The starting design was a 70-residue minibinder that laid two helices against a phage tail assembly protein from Veillonella.

Target sequence: METIKLVKPIMINDKEVSELHFDFNKLTSADFFDLEQESRMLGEITPNIVWGAKYRAMVAVKACKEKIKFEDIRDLMTFKDVAKITEAAANFLQFLD

Starting binder sequence: SRRRRIRRIIIQIIDAIISLPVVIRYYYDKGIFTGGDVDDDTTFWFYLDVYQLLRSIIKLIRKLIRVLRE

The binder's first helix ran along a target loop from I45 to W51. Its second helix placed F44, W45 and L48 on a largely nonpolar target patch that included A53, F70, F79 and V82, while polar side chains farther along met the target's R56, E87 and N91. The target's W51 lay against both helices.

All structures here were computed, and every effect on binding was inferred from those models rather than measured. Each mutant was compared with its parent, the best design up to that point. Mutations always refer to the binder.

## Mutant 1: D41R

D41R reversed the charge of a second-helix residue that formed a salt bridge with the target's R74. The mutation was predicted to be tolerated, with no clear change. The new arginine lay against the target's R74 despite their like charges, so either the bridge contributed little or packing made up for it. The starting design remained the parent.

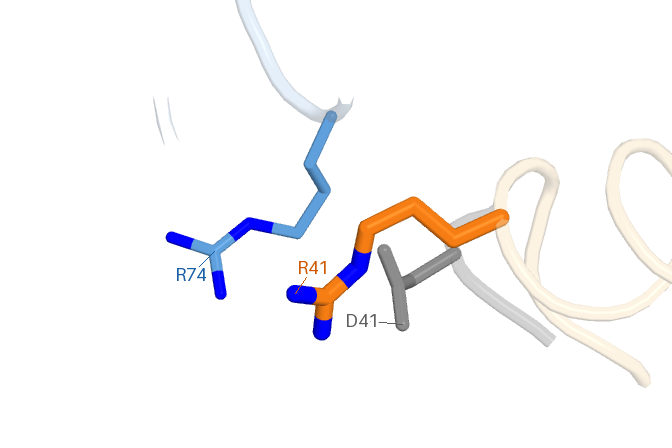
D41R beside the target's R74, with the old side chain in gray, the new one in orange and target residues in blue. Dashes in these pictures mark polar contacts in a single prediction; the discussion ignores those that don't recur across predictions.

## Mutant 2: F44M and W45Y

These mutations replaced neighboring aromatics on the second helix. F44 had rested on the target's R74, F79 and V82, and W45 on its A53, K54, A57, F70 and I73. The result was a large predicted loss. No reliable binding arrangement emerged, which suggested that one or both original rings anchored the helix.

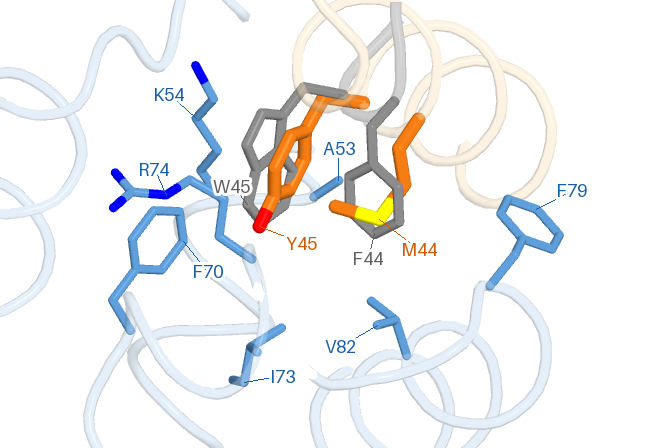
F44M and W45Y with the target's A53, K54, F70, I73, R74, F79 and V82.

## Mutant 3: S56D

S56D put an acid in place of a second-helix serine that touched the target's W51 and hydrogen-bonded to its R56. This was expected to help, and the mutant became the parent. The aspartate stayed against the target's W51 and formed a salt bridge with its R56, a charge pairing that probably explained the gain. The binder's Q12 and Q52 also picked up hydrogen bonds to the target backbone.

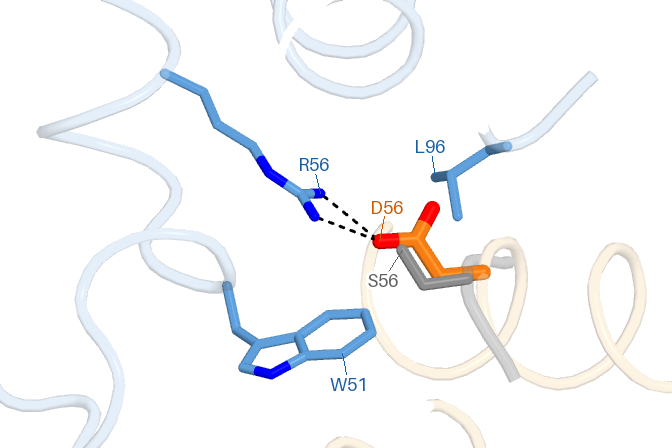
S56D with the target's W51, R56 and L96.

## Mutant 4: Q52E and L60A

Both mutations lay on the second helix. Q52 had contacted the target's A53 and hydrogen-bonded to its R56 and W51 backbone, while L60 leaned on that same tryptophan. Together they were predicted to be damaging. The glutamate paired with the target's R56 and bonded to its T86, but lost the backbone bond, which needs a donor. The alanine only grazed the target's L96. Either loss could have outweighed the new salt bridge.

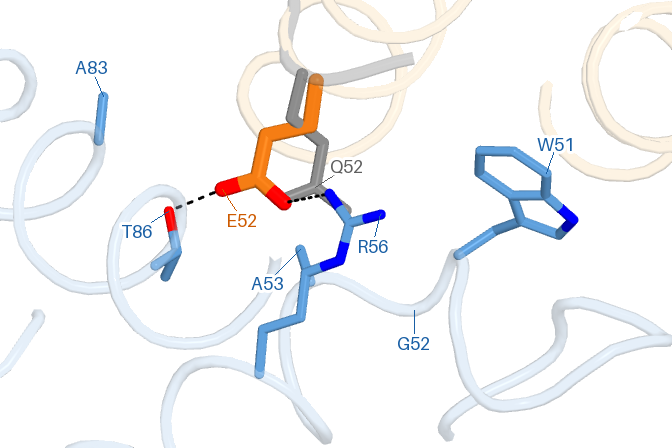
Q52E with the target's W51, A53, R56 and T86.

## Mutant 5: L48F

L48F enlarged a leucine seated among the target's A53, F79 and A83. The models predicted a loss. The ring additionally reached the target's V82 and T86, but the binder's W45 lost touch with target A57, and its Y47 with target F79. The extra bulk may have kept its neighbors from settling.

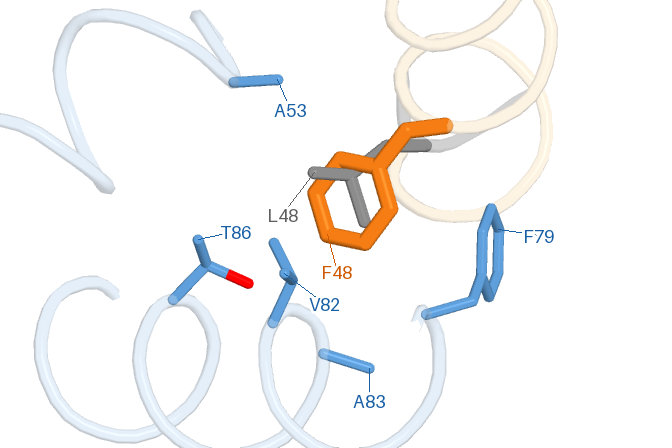
L48F with the target's A53, F79, V82, A83 and T86.

## Mutant 6: D49I and Q52K

D49, on the second helix, sat near the target's like-charged E44 and bonded to its A53 backbone. Q52 bonded to the target's R56 and W51 backbone. Changing them to isoleucine and lysine was expected to hurt badly. The isoleucine met the target's T46, G52 and A53, and the lysine paired with its E87. Neither kept the original hydrogen bonds, which were probably worth more than the new contacts.

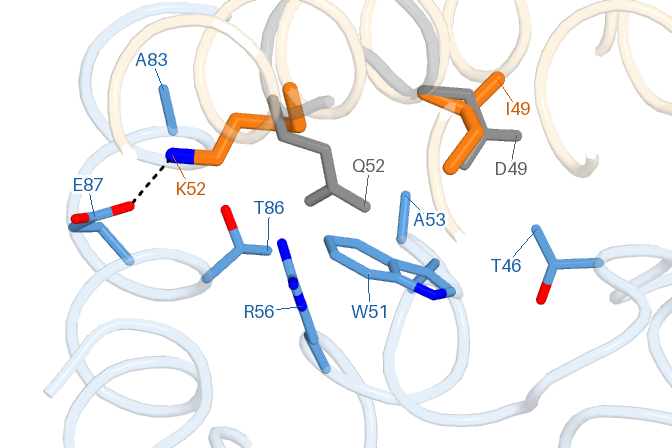
D49I and Q52K with the target's T46, W51, A53, R56 and E87.

## Mutant 7: L60A

Here L60A was made alone, trimming the leucine that lay on the target's W51. It was predicted to be damaging. Alanine made no lasting contact, so the leucine's nonpolar cover for the tryptophan seemed to matter. This mutation could therefore have accounted for the loss in mutant 4.

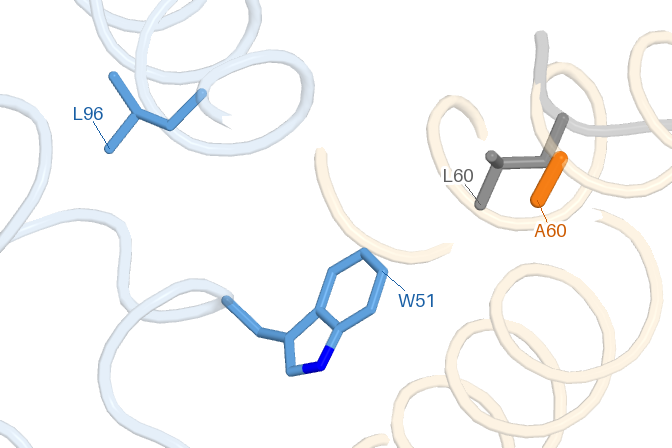
L60A with the target's W51 and L96.

## Mutant 8: L48M and K59V

L48M altered the residue touching the target's A53, F79 and A83. K59V replaced a second-helix lysine that paired with the target's E87 and bonded to its N91. A predicted loss followed. Methionine kept the leucine's partners and added the target's V82, whereas valine had no consistent contact. Losing the lysine's polar links was a plausible cause, though the methionine may have contributed.

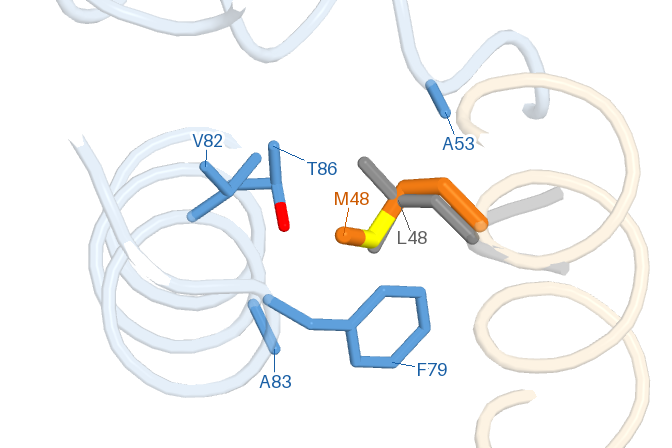
L48M with the target's A53, F79, V82 and A83.

## Mutant 9: A16H and Y47F

A16H enlarged a first-helix alanine facing the target's W51, and Y47F removed the hydroxyl from a tyrosine on the target's F79. The pair was predicted to be severely damaging. Phenylalanine kept the tyrosine's contact and histidine bonded to the target's W51, but the binder's D15 lost its hydrogen bonds to target N48 and W51. Histidine may have crowded this corner, although it was not tested alone.

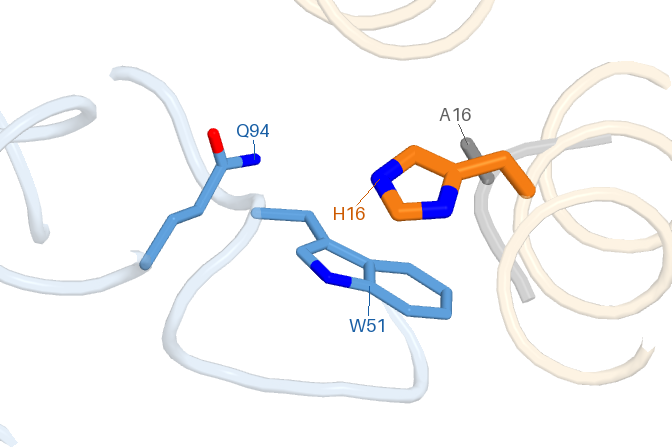
A16H with the target's W51 and Q94.

## Mutant 10: Q52I

Q52I put a nonpolar side chain where glutamine had bonded to the target's R56 and W51 backbone. On its own, this was expected to hurt. Isoleucine still lay against the target's A53 and R56 but could make neither bond. Glutamine's amide both donates and accepts hydrogen bonds, a versatility that the glutamate and lysine tried earlier also lacked.

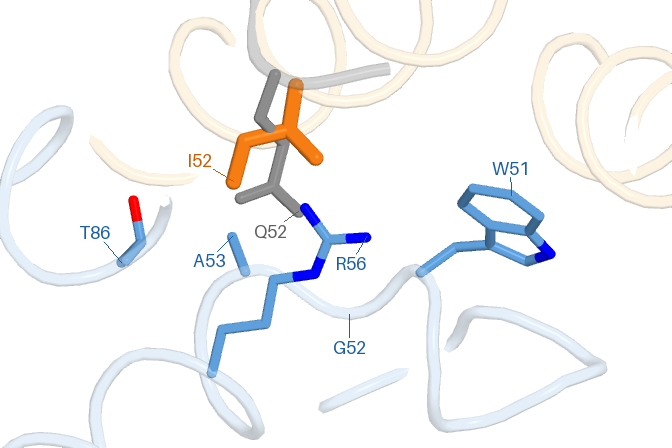
Q52I with the target's W51, G52, A53, R56 and T86.

## Mutant 11: Q12R and V22A

On the first helix, Q12 bonded to the backbone of the target's Q94, and V22 touched its P47. Substituting arginine and alanine brought a predicted loss. Both new residues kept those partners, so the contacts offered no clear explanation.

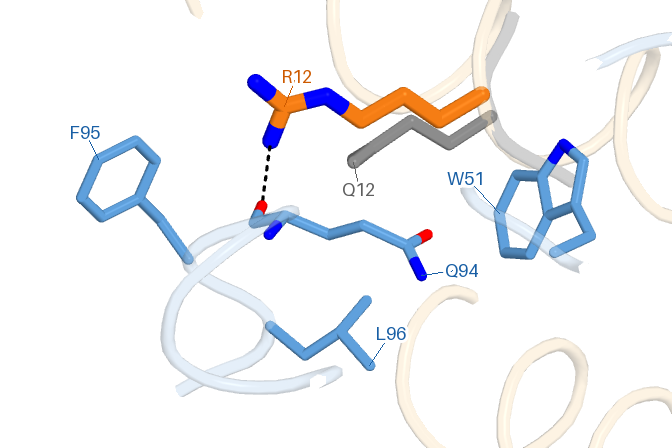
Q12R with the target's W51, Q94, F95 and L96.

## Mutant 12: S19N and T43I

S19, on the first helix, only brushed the target's P47 and W51, and T43, on the second, made no regular contact. Changing them to asparagine and isoleucine was predicted to be advantageous, and this mutant became the parent, retaining S56D. The asparagine nestled against the target's T46, P47, N48 and W51 and bonded to its N48 backbone. Isoleucine stayed clear of the target. A better fit to the loop was the likelier explanation, but neither mutation was isolated.

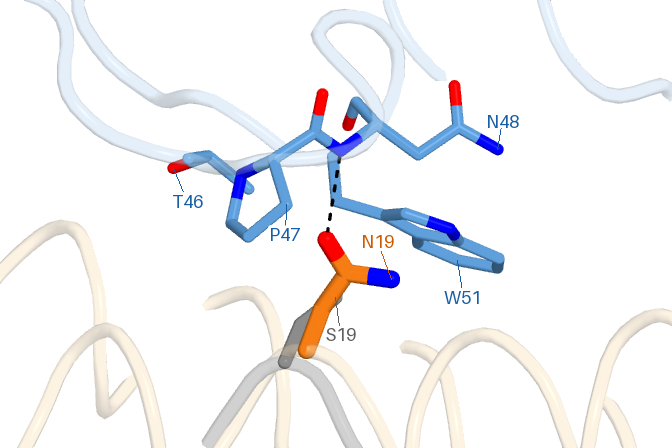
S19N with the target's T46, P47, N48 and W51.

## Mutant 13: F44H

F44H put a smaller, more polar ring in place of the phenylalanine on the target's F79 and V82. The models predicted a loss. Histidine kept only the target's F79, and the binder's W45 and L48 also lost some packing. This nonpolar patch apparently suited a larger, oilier ring.

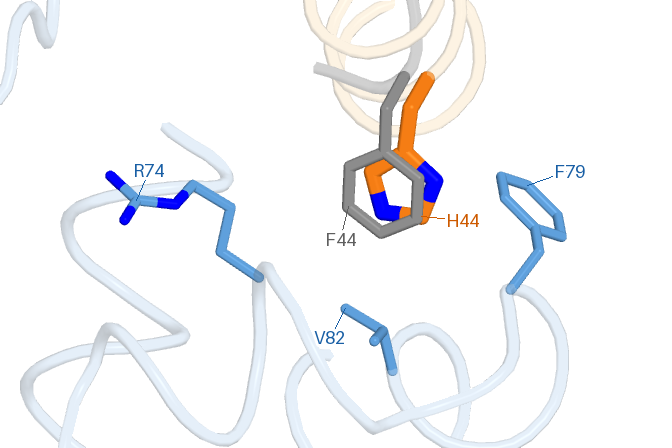
F44H with the target's R74, F79 and V82.

## Mutant 14: N19F and Y26W

N19F replaced the asparagine bonded to the target's N48 backbone, and Y26W enlarged a first-helix ring on the target's I45. The combination was expected to hurt. Both rings touched the loop, but the backbone bond disappeared, and the binder's V22 and V23 lost their contacts. Added bulk may have held the helix away from the loop.

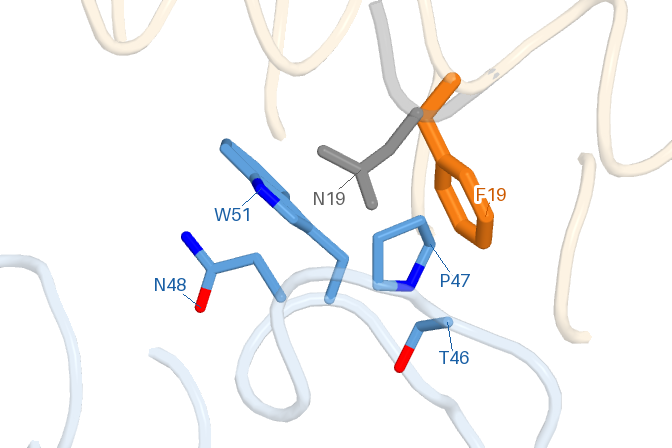
N19F with the target's T46, P47, N48 and W51.

## Mutant 15: L60I

L60I moved the branch point of a side chain that now touched both W51 and L96 of the target. It was predicted to be damaging. Isoleucine kept only the tryptophan, and the binder's D56, K59 and K63 lost contacts with the target's F95–L96 segment. As with alanine, the loss suggested that leucine's reach and shape mattered.

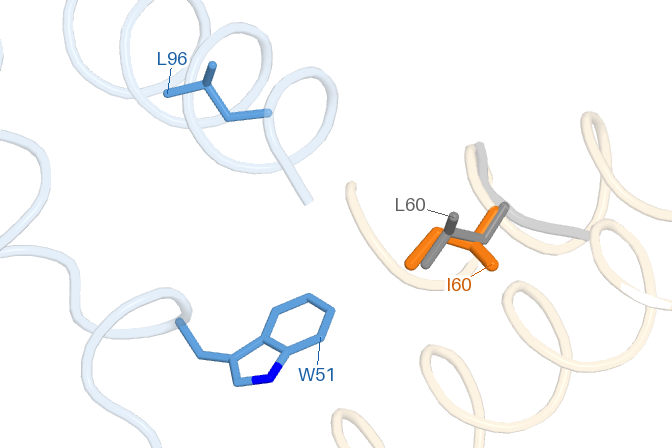
L60I with the target's W51 and L96.

## Mutant 16: R55E and D56E

R55 paired with the target's E87, while D56 paired with its R56 and touched its W51 and L96. Making both glutamate gave a large predicted loss. The binder's E56 kept its salt bridge and bonded to the target's Q94, but left L96. Its E55 now faced the like-charged target E87. Repulsion was a likely cause, though the longer acid at position 56 may also have fitted poorly.

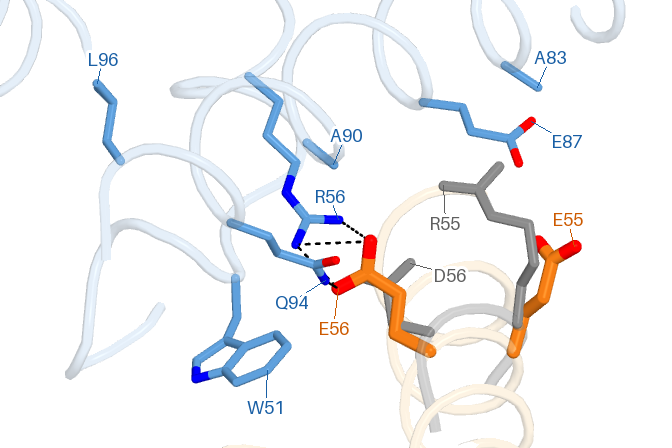
R55E and D56E with the target's W51, R56, E87, Q94 and L96.

## Mutant 17: F44N

F44N exchanged the ring on the target's F79 and V82 for a small amide. This was expected to hurt. Asparagine hardly reached the target's F79, and the binder's L48 and Y51 lost some packing. Like histidine, it seemed too small and polar for the site.

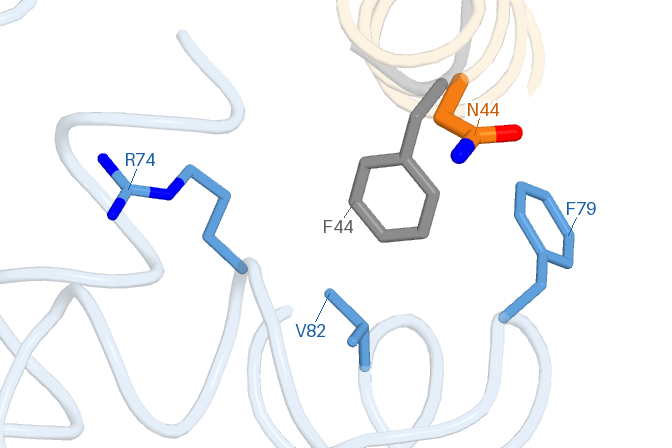
F44N with the target's R74, F79 and V82.

## Mutant 18: V22I and L48Y

V22I enlarged the valine on the target's P47, and L48Y enlarged the leucine among its A53, F79 and A83. The outcome was a predicted loss. Isoleucine kept the valine's contact. Tyrosine bonded to the target's F79 backbone but left its A53, and the binder's Y51 lost its packing. Crowding was plausible, as with L48F, though V22I could not be excluded.

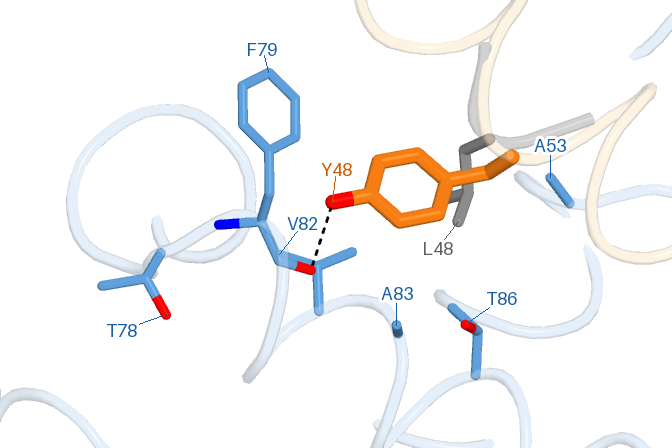
L48Y with the target's A53, F79, V82 and A83.

## Mutant 19: Q12F and D56N

Q12F replaced the glutamine bonded to the target's Q94 backbone, and D56N neutralized the acid paired with its R56. Together they were predicted to be highly damaging. Phenylalanine lay against the target's W51 and Q94 without the hydrogen bond, and asparagine retained only its W51. The missing salt bridge fitted the lesson of S56D, but both mutations may have contributed.

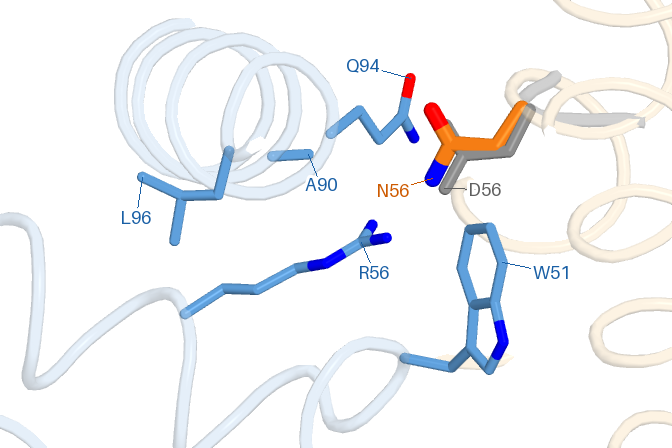
D56N with the target's W51, R56, Q94 and L96.

## The final design and what the target favored

The best design was mutant 12, carrying S19N, T43I and S56D. It had a confidently modelled interface and a large predicted gain over the start.

Final binder sequence: SRRRRIRRIIIQIIDAIINLPVVIRYYYDKGIFTGGDVDDDTIFWFYLDVYQLLRDIIKLIRKLIRVLRE

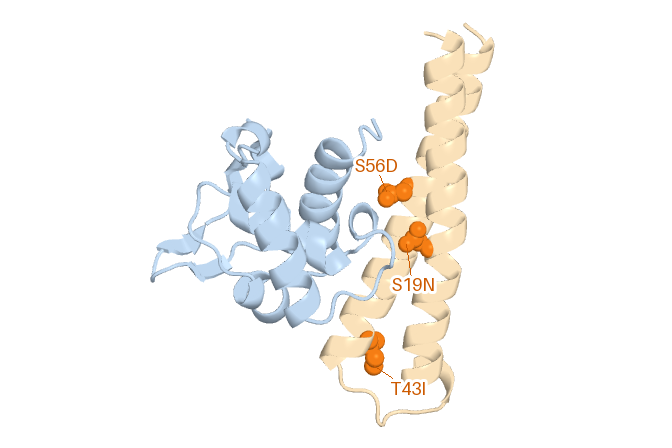
The final complex, with the target in pale blue, the binder in pale orange and side chains that differ from the start as orange spheres.

The predictions favored a closely fitted nonpolar core. The binder's F44, W45 and L48 covered the target patch around A53, F70, F79 and V82, with a large nonpolar ring preferred at 44 and leucine over phenylalanine at 48. Leucine at binder position 60, against the target's W51 and L96, was preferred to alanine or isoleucine.

Around that core, the models favored specific polar partners: aspartate at binder position 56 for the target's R56, and glutamine at 52 for that arginine and the nearby backbone. Evidence from paired mutations, which was less certain, supported asparagine at 19 for the target's loop, a small residue at 16 beside its W51, and positive charges at 55 and 59 for its E87.

The predictions argued against shrinking the nonpolar anchors, crowding sites that were already filled, placing an acid opposite the target's E87, and trading backbone hydrogen bonds for extra packing.